Our target was a bacterial UPF0033 domain-containing protein, or possibly just one domain of it. Its binding site combined a helical face, bearing leucines and positively charged side chains, with neighbouring strands and loops.

Here is the target: MTESSITQELDTSGLLCPLPVLKARRALNTMHSGQRLRVIATDAKAPGDFAAFCEQSGDLLVEASQDGERFRIVVQKR

And here is the nanobody we started from: EVQLLESGGGEVQPGGSLRLSCAASGFTISSYDMSWYRQAPGKQREWVSEIDSDGDTYYAESVKGRFTISRDNAKNTLYLQMSSLRAEDTAVYYCAKRAGGPFSNDIDHWGQGTLVTVKP

Co-folded model of the target and the binder:
Amino acid sequence: MTESSITQELDTSGLLCPLPVLKARRALNTMHSGQRLRVIATDAKAPGDFAAFCEQSGDLLVEASQDGERFRIVVQKR
Amino acid sequence: EVQLLESGGGEVQPGGSLRLSCAASGFTISSYDMSWYRQAPGKQREWVSEIDSDGDTYYAESVKGRFTISRDNAKNTLYLQMSSLRAEDTAVYYCAKRAGGPFSNDIDHWGQGTLVTVKP
Repeated sequence: MTESSITQELDTSGLLCPLPVLKARRALNTMHSGQRLRVIATDAKAPGDFAAFCEQSGDLLVEASQDGERFRIVVQKR
Repeated sequence: EVQLLESGGGEVQPGGSLRLSCAASGFTISSYDMSWYRQAPGKQREWVSEIDSDGDTYYAESVKGRFTISRDNAKNTLYLQMSSLRAEDTAVYYCAKRAGGPFSNDIDHWGQGTLVTVKP
């Protein structure tokens, strides 16, 4: 029944470490297991920060892609 | 009606200090993430500092250790204490209110800005 889809999106463009991860954590804390959050970020550190965050939190890093200066990061709540 | 009114800008020598104020009305500043942005001539507006609704503070690397964001909830006023000012800090400084909720990071209101000029 589950379609692979984004449940919520959060745009952190222009913000720097640690804000993209902190704002994403706040959003994920309000979500249910299996839901997906897409984070838009422009900080070059964002993909690595989210990888480390997901390893520590247990949330699943579904995608970390780049389109020009923008990173698209998808995290699935565990 | 939400309003943000900045003040405290002016001319200052390198190494000097200024305190910017942003008087807020129409909402309670402690309930929202509040930011300072700046725009230098010919450049894009850039994020400077933020105080979140929990009171935690964050800074762009270029200002860390020199600028301090704070608020006075009784006066509903946001501050930016700037010290050790440099020529590259010359810009119009804007107070900004973010929309509430965990899934929006949009600025929903901007102040008119206050000019800070650091003489070369």

Residues were numbered sequentially along each chain, without an antibody numbering scheme. Every structure was predicted, and every verdict on binding was computed from those structures rather than measured.

At the start, the binder's Asp33 and Glu50 faced the target's basic patch, Lys23 and Arg26. The binder's Trp47 and Tyr58 lay against target leucines, while its CDR3 loop reached across helix and strand. Each mutant was built on the best design so far, which we'll call the reference, and compared with it.

## Mutant 1: P102M

At first pass, P102M seemed to hurt predicted binding. Pro102, in CDR3, had rested against the target's Thr30, and with methionine the binder could not be placed reliably. Perhaps proline's rigid ring helped shape the loop. We kept the starting design.

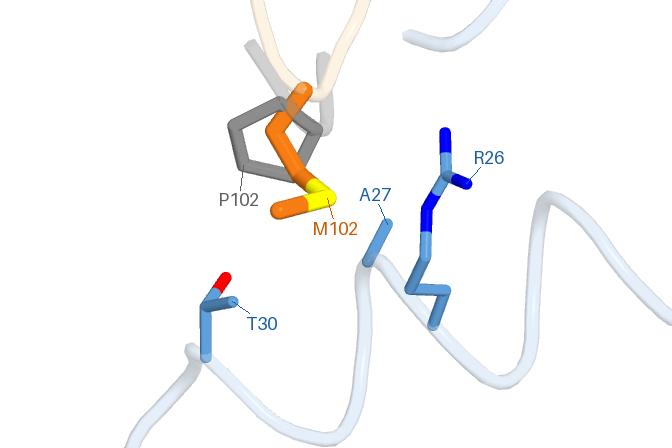
P102M beside target Arg26, Ala27 and Thr30, with the old side chain gray, the new one orange and target residues blue. These views use one predicted model apiece and draw its polar contacts as dashes; only those that persist from model to model count as bonds in the text.

## Mutant 2: Y58L/R98K

The Y58L/R98K mutant's predicted affinity appeared far lower than the reference's. Tyr58, in CDR2, had covered the target's Pro18, Leu19 and Leu22, while Arg98, in CDR3, sat near the similarly charged target Lys23. No dependable complex emerged. Leucine may have covered less of that hydrophobic patch, but we could not separate the mutations.

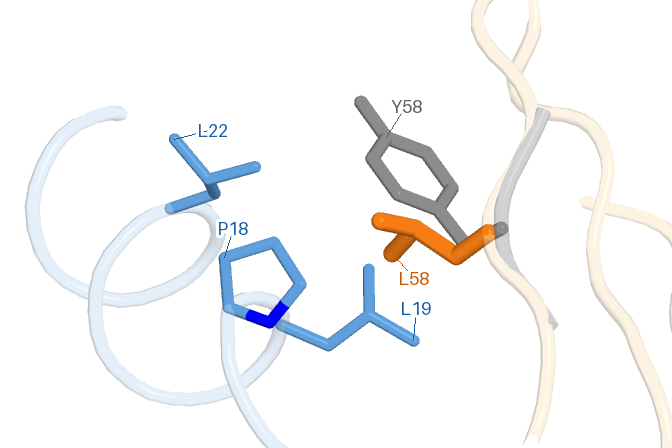
Y58L overlaid on the reference pose, near target Pro18, Leu19 and Leu22.

## Mutant 3: S53T/S104R

The S53T/S104R mutant was predicted to gain a great deal of affinity. Yet before and after, position 53 in CDR2 only grazed the target's Arg26, and position 104 in CDR3 only brushed the target's Leu10. The contacts did not explain the gain, and neither mutation was tried alone. Both went forward in the new reference.

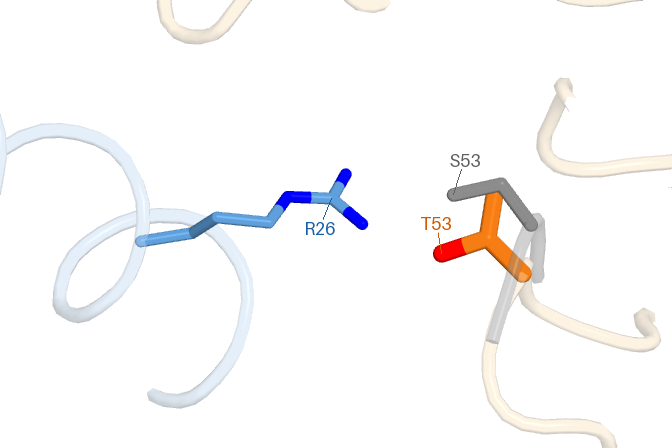
S53T beside target Arg26.

## Mutant 4: D33S

Our model estimated that D33S sharply diminished binding. Asp33, in CDR1, had formed salt bridges with the target's Lys23 and Arg26. Serine, shorter and uncharged, could not replace them, which probably explained why no convincing pose appeared.

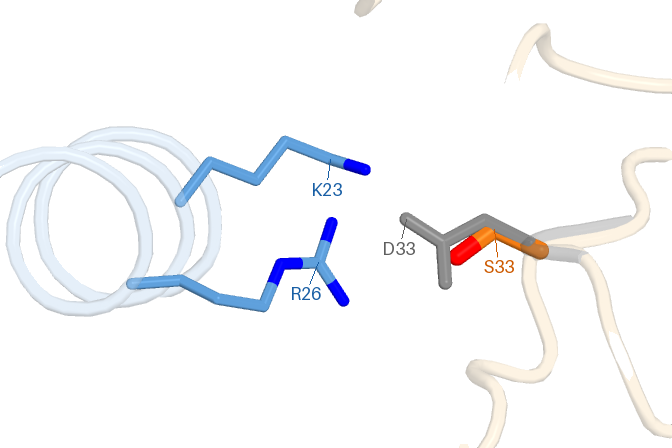
D33S overlaid on the reference pose, near target Lys23 and Arg26.

## Mutant 5: Y58F/R98E

For the binder carrying Y58F/R98E, modelled association was strongly disfavored relative to the reference. Glu98 did turn a likely repulsion into salt bridges with the target's Lys23 and Arg26, and the binder's Arg104 gained a backbone hydrogen bond to that arginine. But Phe58 kept only Leu22 of the target's hydrophobic patch, binder positions 47 and 98 lost their packing against target Leu15, and the binder's Asn105 lost its hydrogen bond to Lys23. Those losses may have outweighed the better charge pairing.

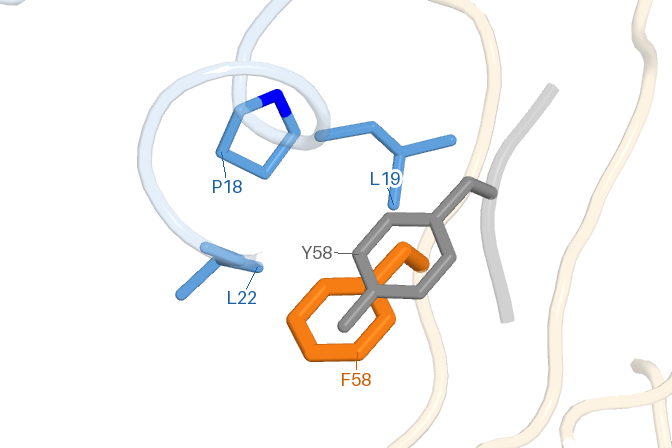
Y58F beside target Pro18, Leu19 and Leu22.

## Mutant 6: D33Y/F103L

On a quick look, D33Y/F103L seemed to hurt predicted binding badly. Tyrosine removed the charge facing the target's Lys23 and Arg26, and leucine replaced the CDR3 ring that had nestled among target Gln8, Ala27, Met31 and Leu37. The binder's placement became uncertain, and either mutation could have been responsible.

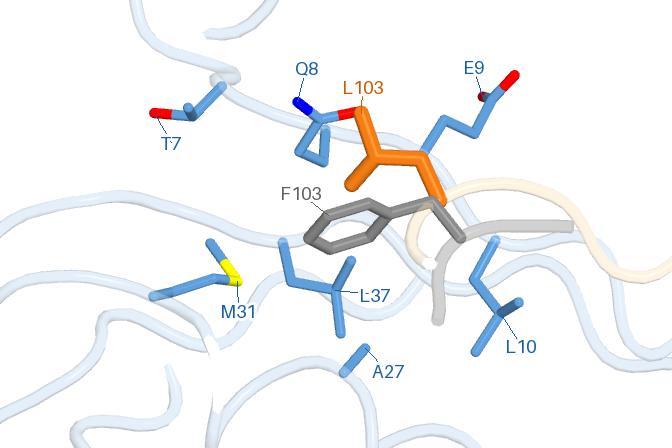
F103L overlaid on the reference pose, near target Gln8, Ala27, Met31 and Leu37.

## Mutant 7: N105S

The N105S mutant's computed affinity appeared higher than the reference's. Like asparagine, serine at this CDR3 position hydrogen-bonded to the backbone of the target's Asp11 and lay against target Lys23. The hydrogen bond to Lys23 disappeared, as did packing of the binder's Trp47 and Arg98 against target Leu15. Lost contacts hardly explained a gain, though the smaller side chain may have fitted more easily. N105S joined S53T/S104R in the reference.

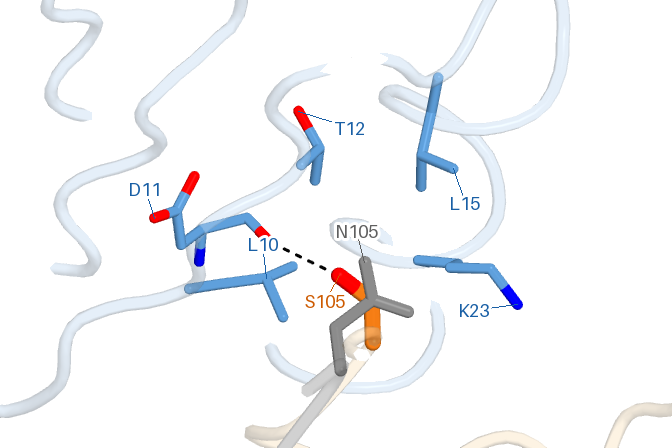
N105S beside target Asp11, Leu15 and Lys23.

## Mutant 8: E50W/P102K

The E50W/P102K mutant was expected to lose much of its affinity. Glu50, in CDR2, had touched the target's Leu19 and formed a salt bridge with its Lys23, while the binder's Pro102 met target Thr30. No trustworthy pose remained. Trading an acid for a bulky ring while adding positive charge plausibly suited this basic surface poorly.

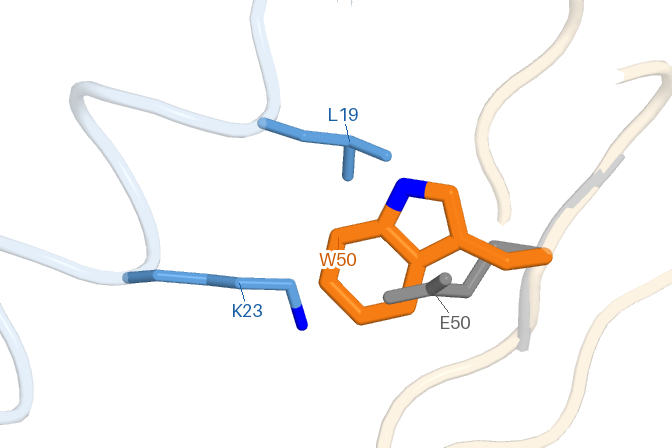
E50W overlaid on the reference pose, near target Leu19 and Lys23.

## Mutant 9: S105L

By our model's estimate, S105L greatly diminished binding. Leucine pressed against the target's Leu10, Thr12 and Lys23, but serine's hydrogen bond to the target's Asp11 backbone was gone. The extra packing apparently did not pay for the added bulk or the missing bond.

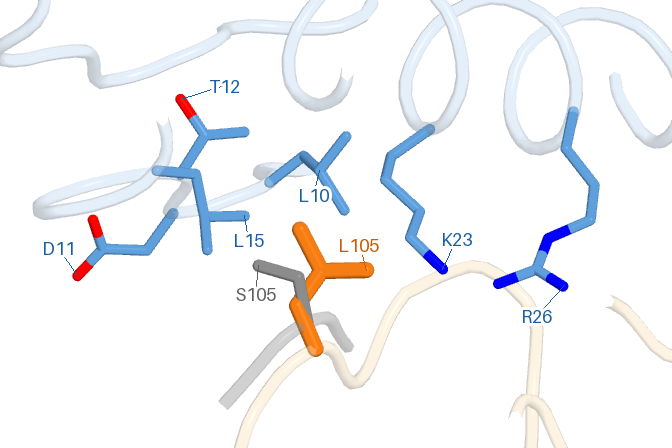
S105L beside target Leu10, Asp11, Thr12 and Lys23.

## Mutant 10: F103Y

With F103Y, predicted association was heavily disfavored relative to the reference. The ring still met the target's Gln8, Ala27 and Met31, and tyrosine added a hydrogen bond to target Thr30, but contact with target Leu37 was lost. Accommodating the hydroxyl may have shifted the ring in this largely nonpolar pocket.

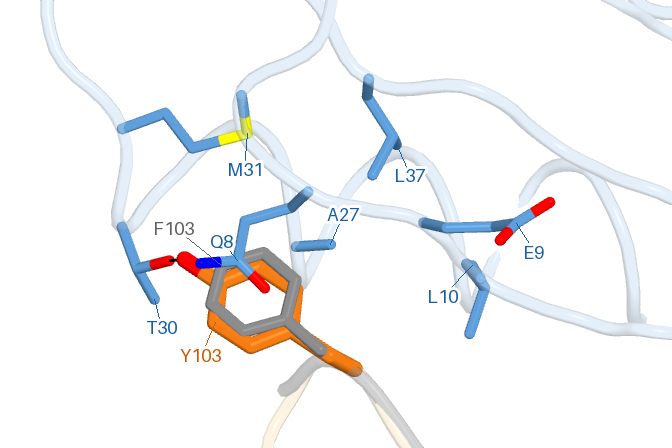
F103Y among target Gln8, Ala27, Thr30, Met31 and Leu37.

## Mutant 11: S105Y

At a glance, S105Y seemed very harmful to predicted binding. Serine had tucked against the target's Lys23 and bonded to its Asp11 backbone, whereas tyrosine left the complex poorly defined. Its ring was probably too large for that space.

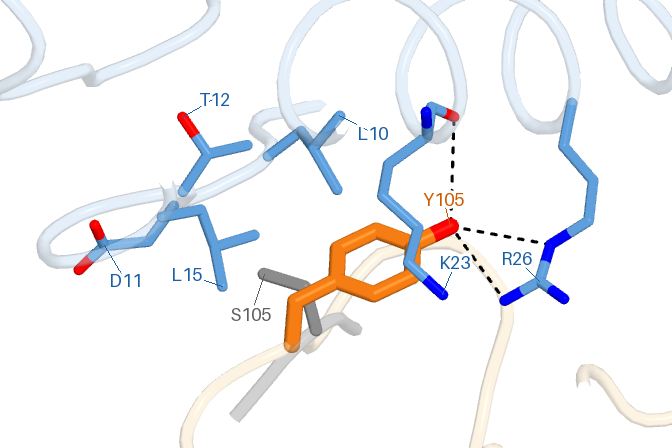
S105Y beside target Leu10, Asp11 and Lys23.

## Mutant 12: F103Y/S105T

The F103Y/S105T mutant's modelled affinity seemed lower than the reference's. Tyr103 bonded to the target's Thr30 but lost its Met31 and Leu37. Thr105 kept serine's contacts and added packing against target Leu10 and Leu15. Elsewhere, the binder's Trp47 reached target Pro18, and its Tyr58 left target Leu19. The setback was milder than with F103Y alone, so threonine may have partly compensated.

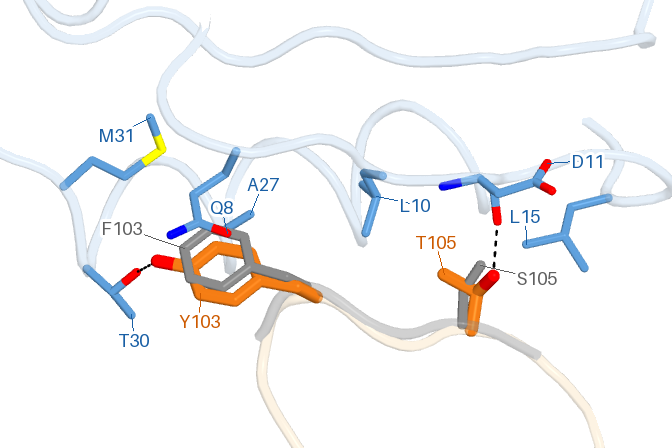
F103Y/S105T near target Gln8, Leu10, Asp11, Leu15, Ala27 and Thr30.

## Mutant 13: R98E/F103G

The R98E/F103G mutant was predicted to suffer a large loss of affinity. Glutamate removed a positive charge near the target's Lys23, but glycine left nothing to fill the pocket by target Ala27, Met31 and Leu37. No reliable arrangement emerged. The missing ring was a plausible cause, although this pair did not isolate it.

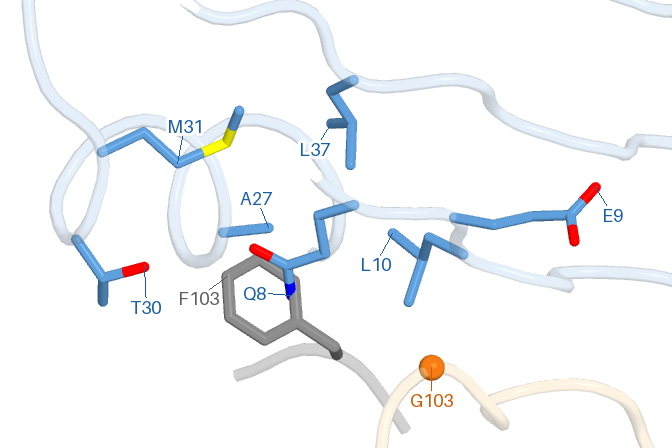
F103G among target Gln8, Ala27, Met31 and Leu37.

## Mutant 14: D33N

Our model estimated that D33N severely diminished binding. Asparagine had nearly aspartate's shape but could not form its salt bridges to the target's Lys23 and Arg26, and the binder found no clear position. Together with D33S, this suggested that the charge itself mattered.

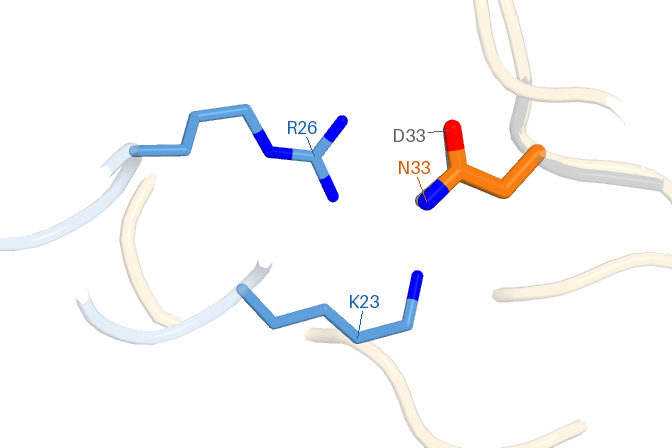
D33N overlaid on the reference pose, near target Lys23 and Arg26.

## Mutant 15: P102D

For the binder carrying P102D, computed association was strongly disfavored relative to the reference. Aspartate touched the target's Thr30 just as proline had, so the contacts offered no explanation. As with methionine, the loop may have missed proline's rigidity.

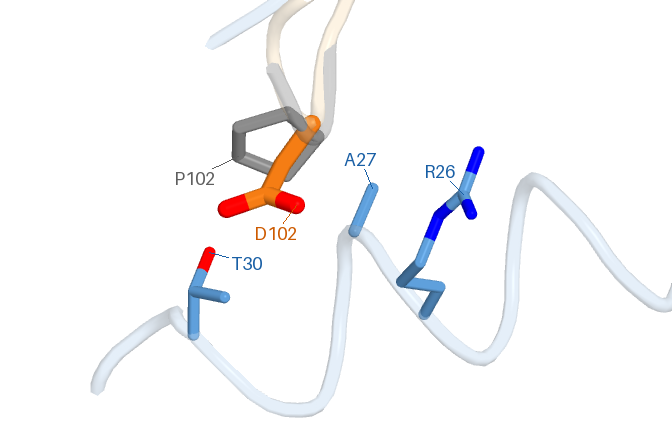
P102D beside target Arg26, Ala27 and Thr30.

## Mutant 16: F103G/R104Y

On first inspection, F103G/R104Y seemed to hurt predicted binding greatly. Glycine again removed the ring from the pocket by the target's Met31 and Leu37, and tyrosine replaced an arginine that had scarcely reached target Leu10. The pose became unreliable. Both mutants containing F103G had now fared badly, though R104Y could have contributed here.

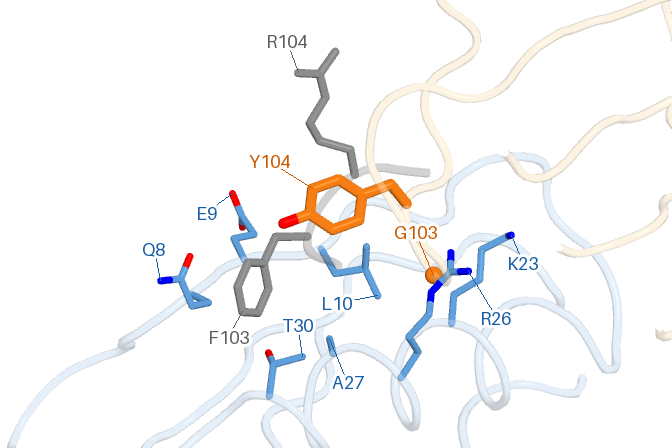
F103G/R104Y overlaid on the reference pose, near target Gln8, Leu10, Arg26 and Ala27.

## Mutant 17: F103Y/S105V

The F103Y/S105V mutant's predicted affinity appeared lower than the reference's. Tyr103 again exchanged contact with the target's Leu37 for a hydrogen bond to its Thr30. Val105 lay against target Leu15 and Lys23 without bonding to target Asp11. Even so, the loss was smaller than with F103Y alone, suggesting that beside Tyr103 a compact side chain could do without that bond.

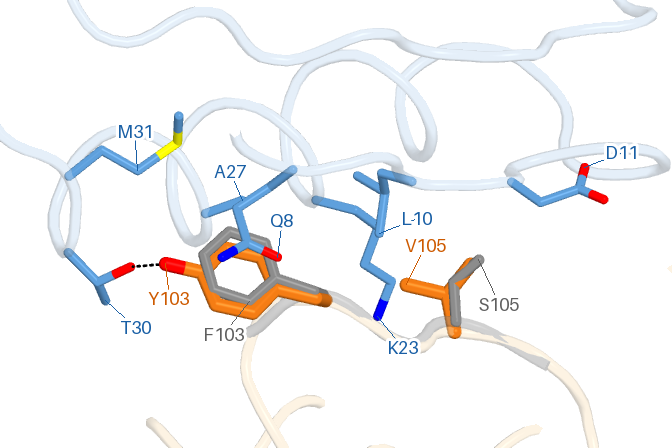
F103Y/S105V near target Gln8, Asp11, Lys23, Ala27, Thr30 and Met31.

## What this target wanted

The best design carried S53T/S104R/N105S. It was predicted to bind far better than the starting nanobody, with moderate confidence in its modelled interface.

Here is its sequence: EVQLLESGGGEVQPGGSLRLSCAASGFTISSYDMSWYRQAPGKQREWVSEIDTDGDTYYAESVKGRFTISRDNAKNTLYLQMSSLRAEDTAVYYCAKRAGGPFRSDIDHWGQGTLVTVKP

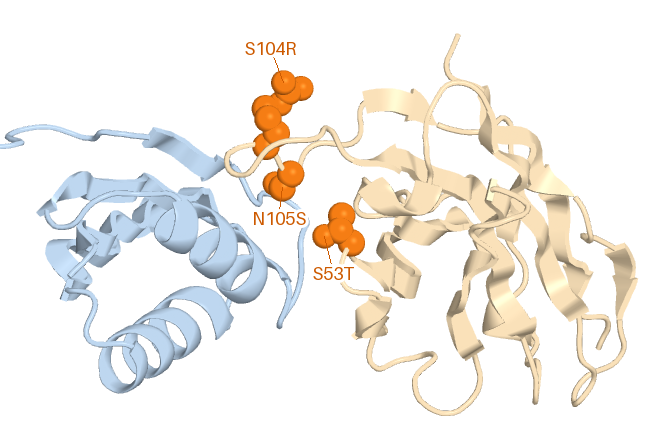
The final complex, with the target pale blue, the binder pale orange and the side chains of S53T/S104R/N105S as orange spheres.

The predictions favored acidic binder residues facing the target's basic patch: most clearly Asp33, against Lys23 and Arg26, and probably Glu50, against Lys23. In CDR3, they favored proline at 102, phenylalanine at 103 in the pocket reaching target Leu37, and a small residue at 105, with serine bonding to the target's Asp11 backbone. The binder's Tyr58 and framework Trp47 covered the hydrophobic patch around target Leu19, though neither was tested alone. Its Thr53 and Arg104 were favored as a pair, for reasons that stayed unclear.

The predictions argued against neutralizing binder position 33, replacing Pro102, altering the Phe103 ring or putting bulk at 105. They also warned against accepting a new salt bridge or hydrogen bond at the expense of existing hydrophobic packing.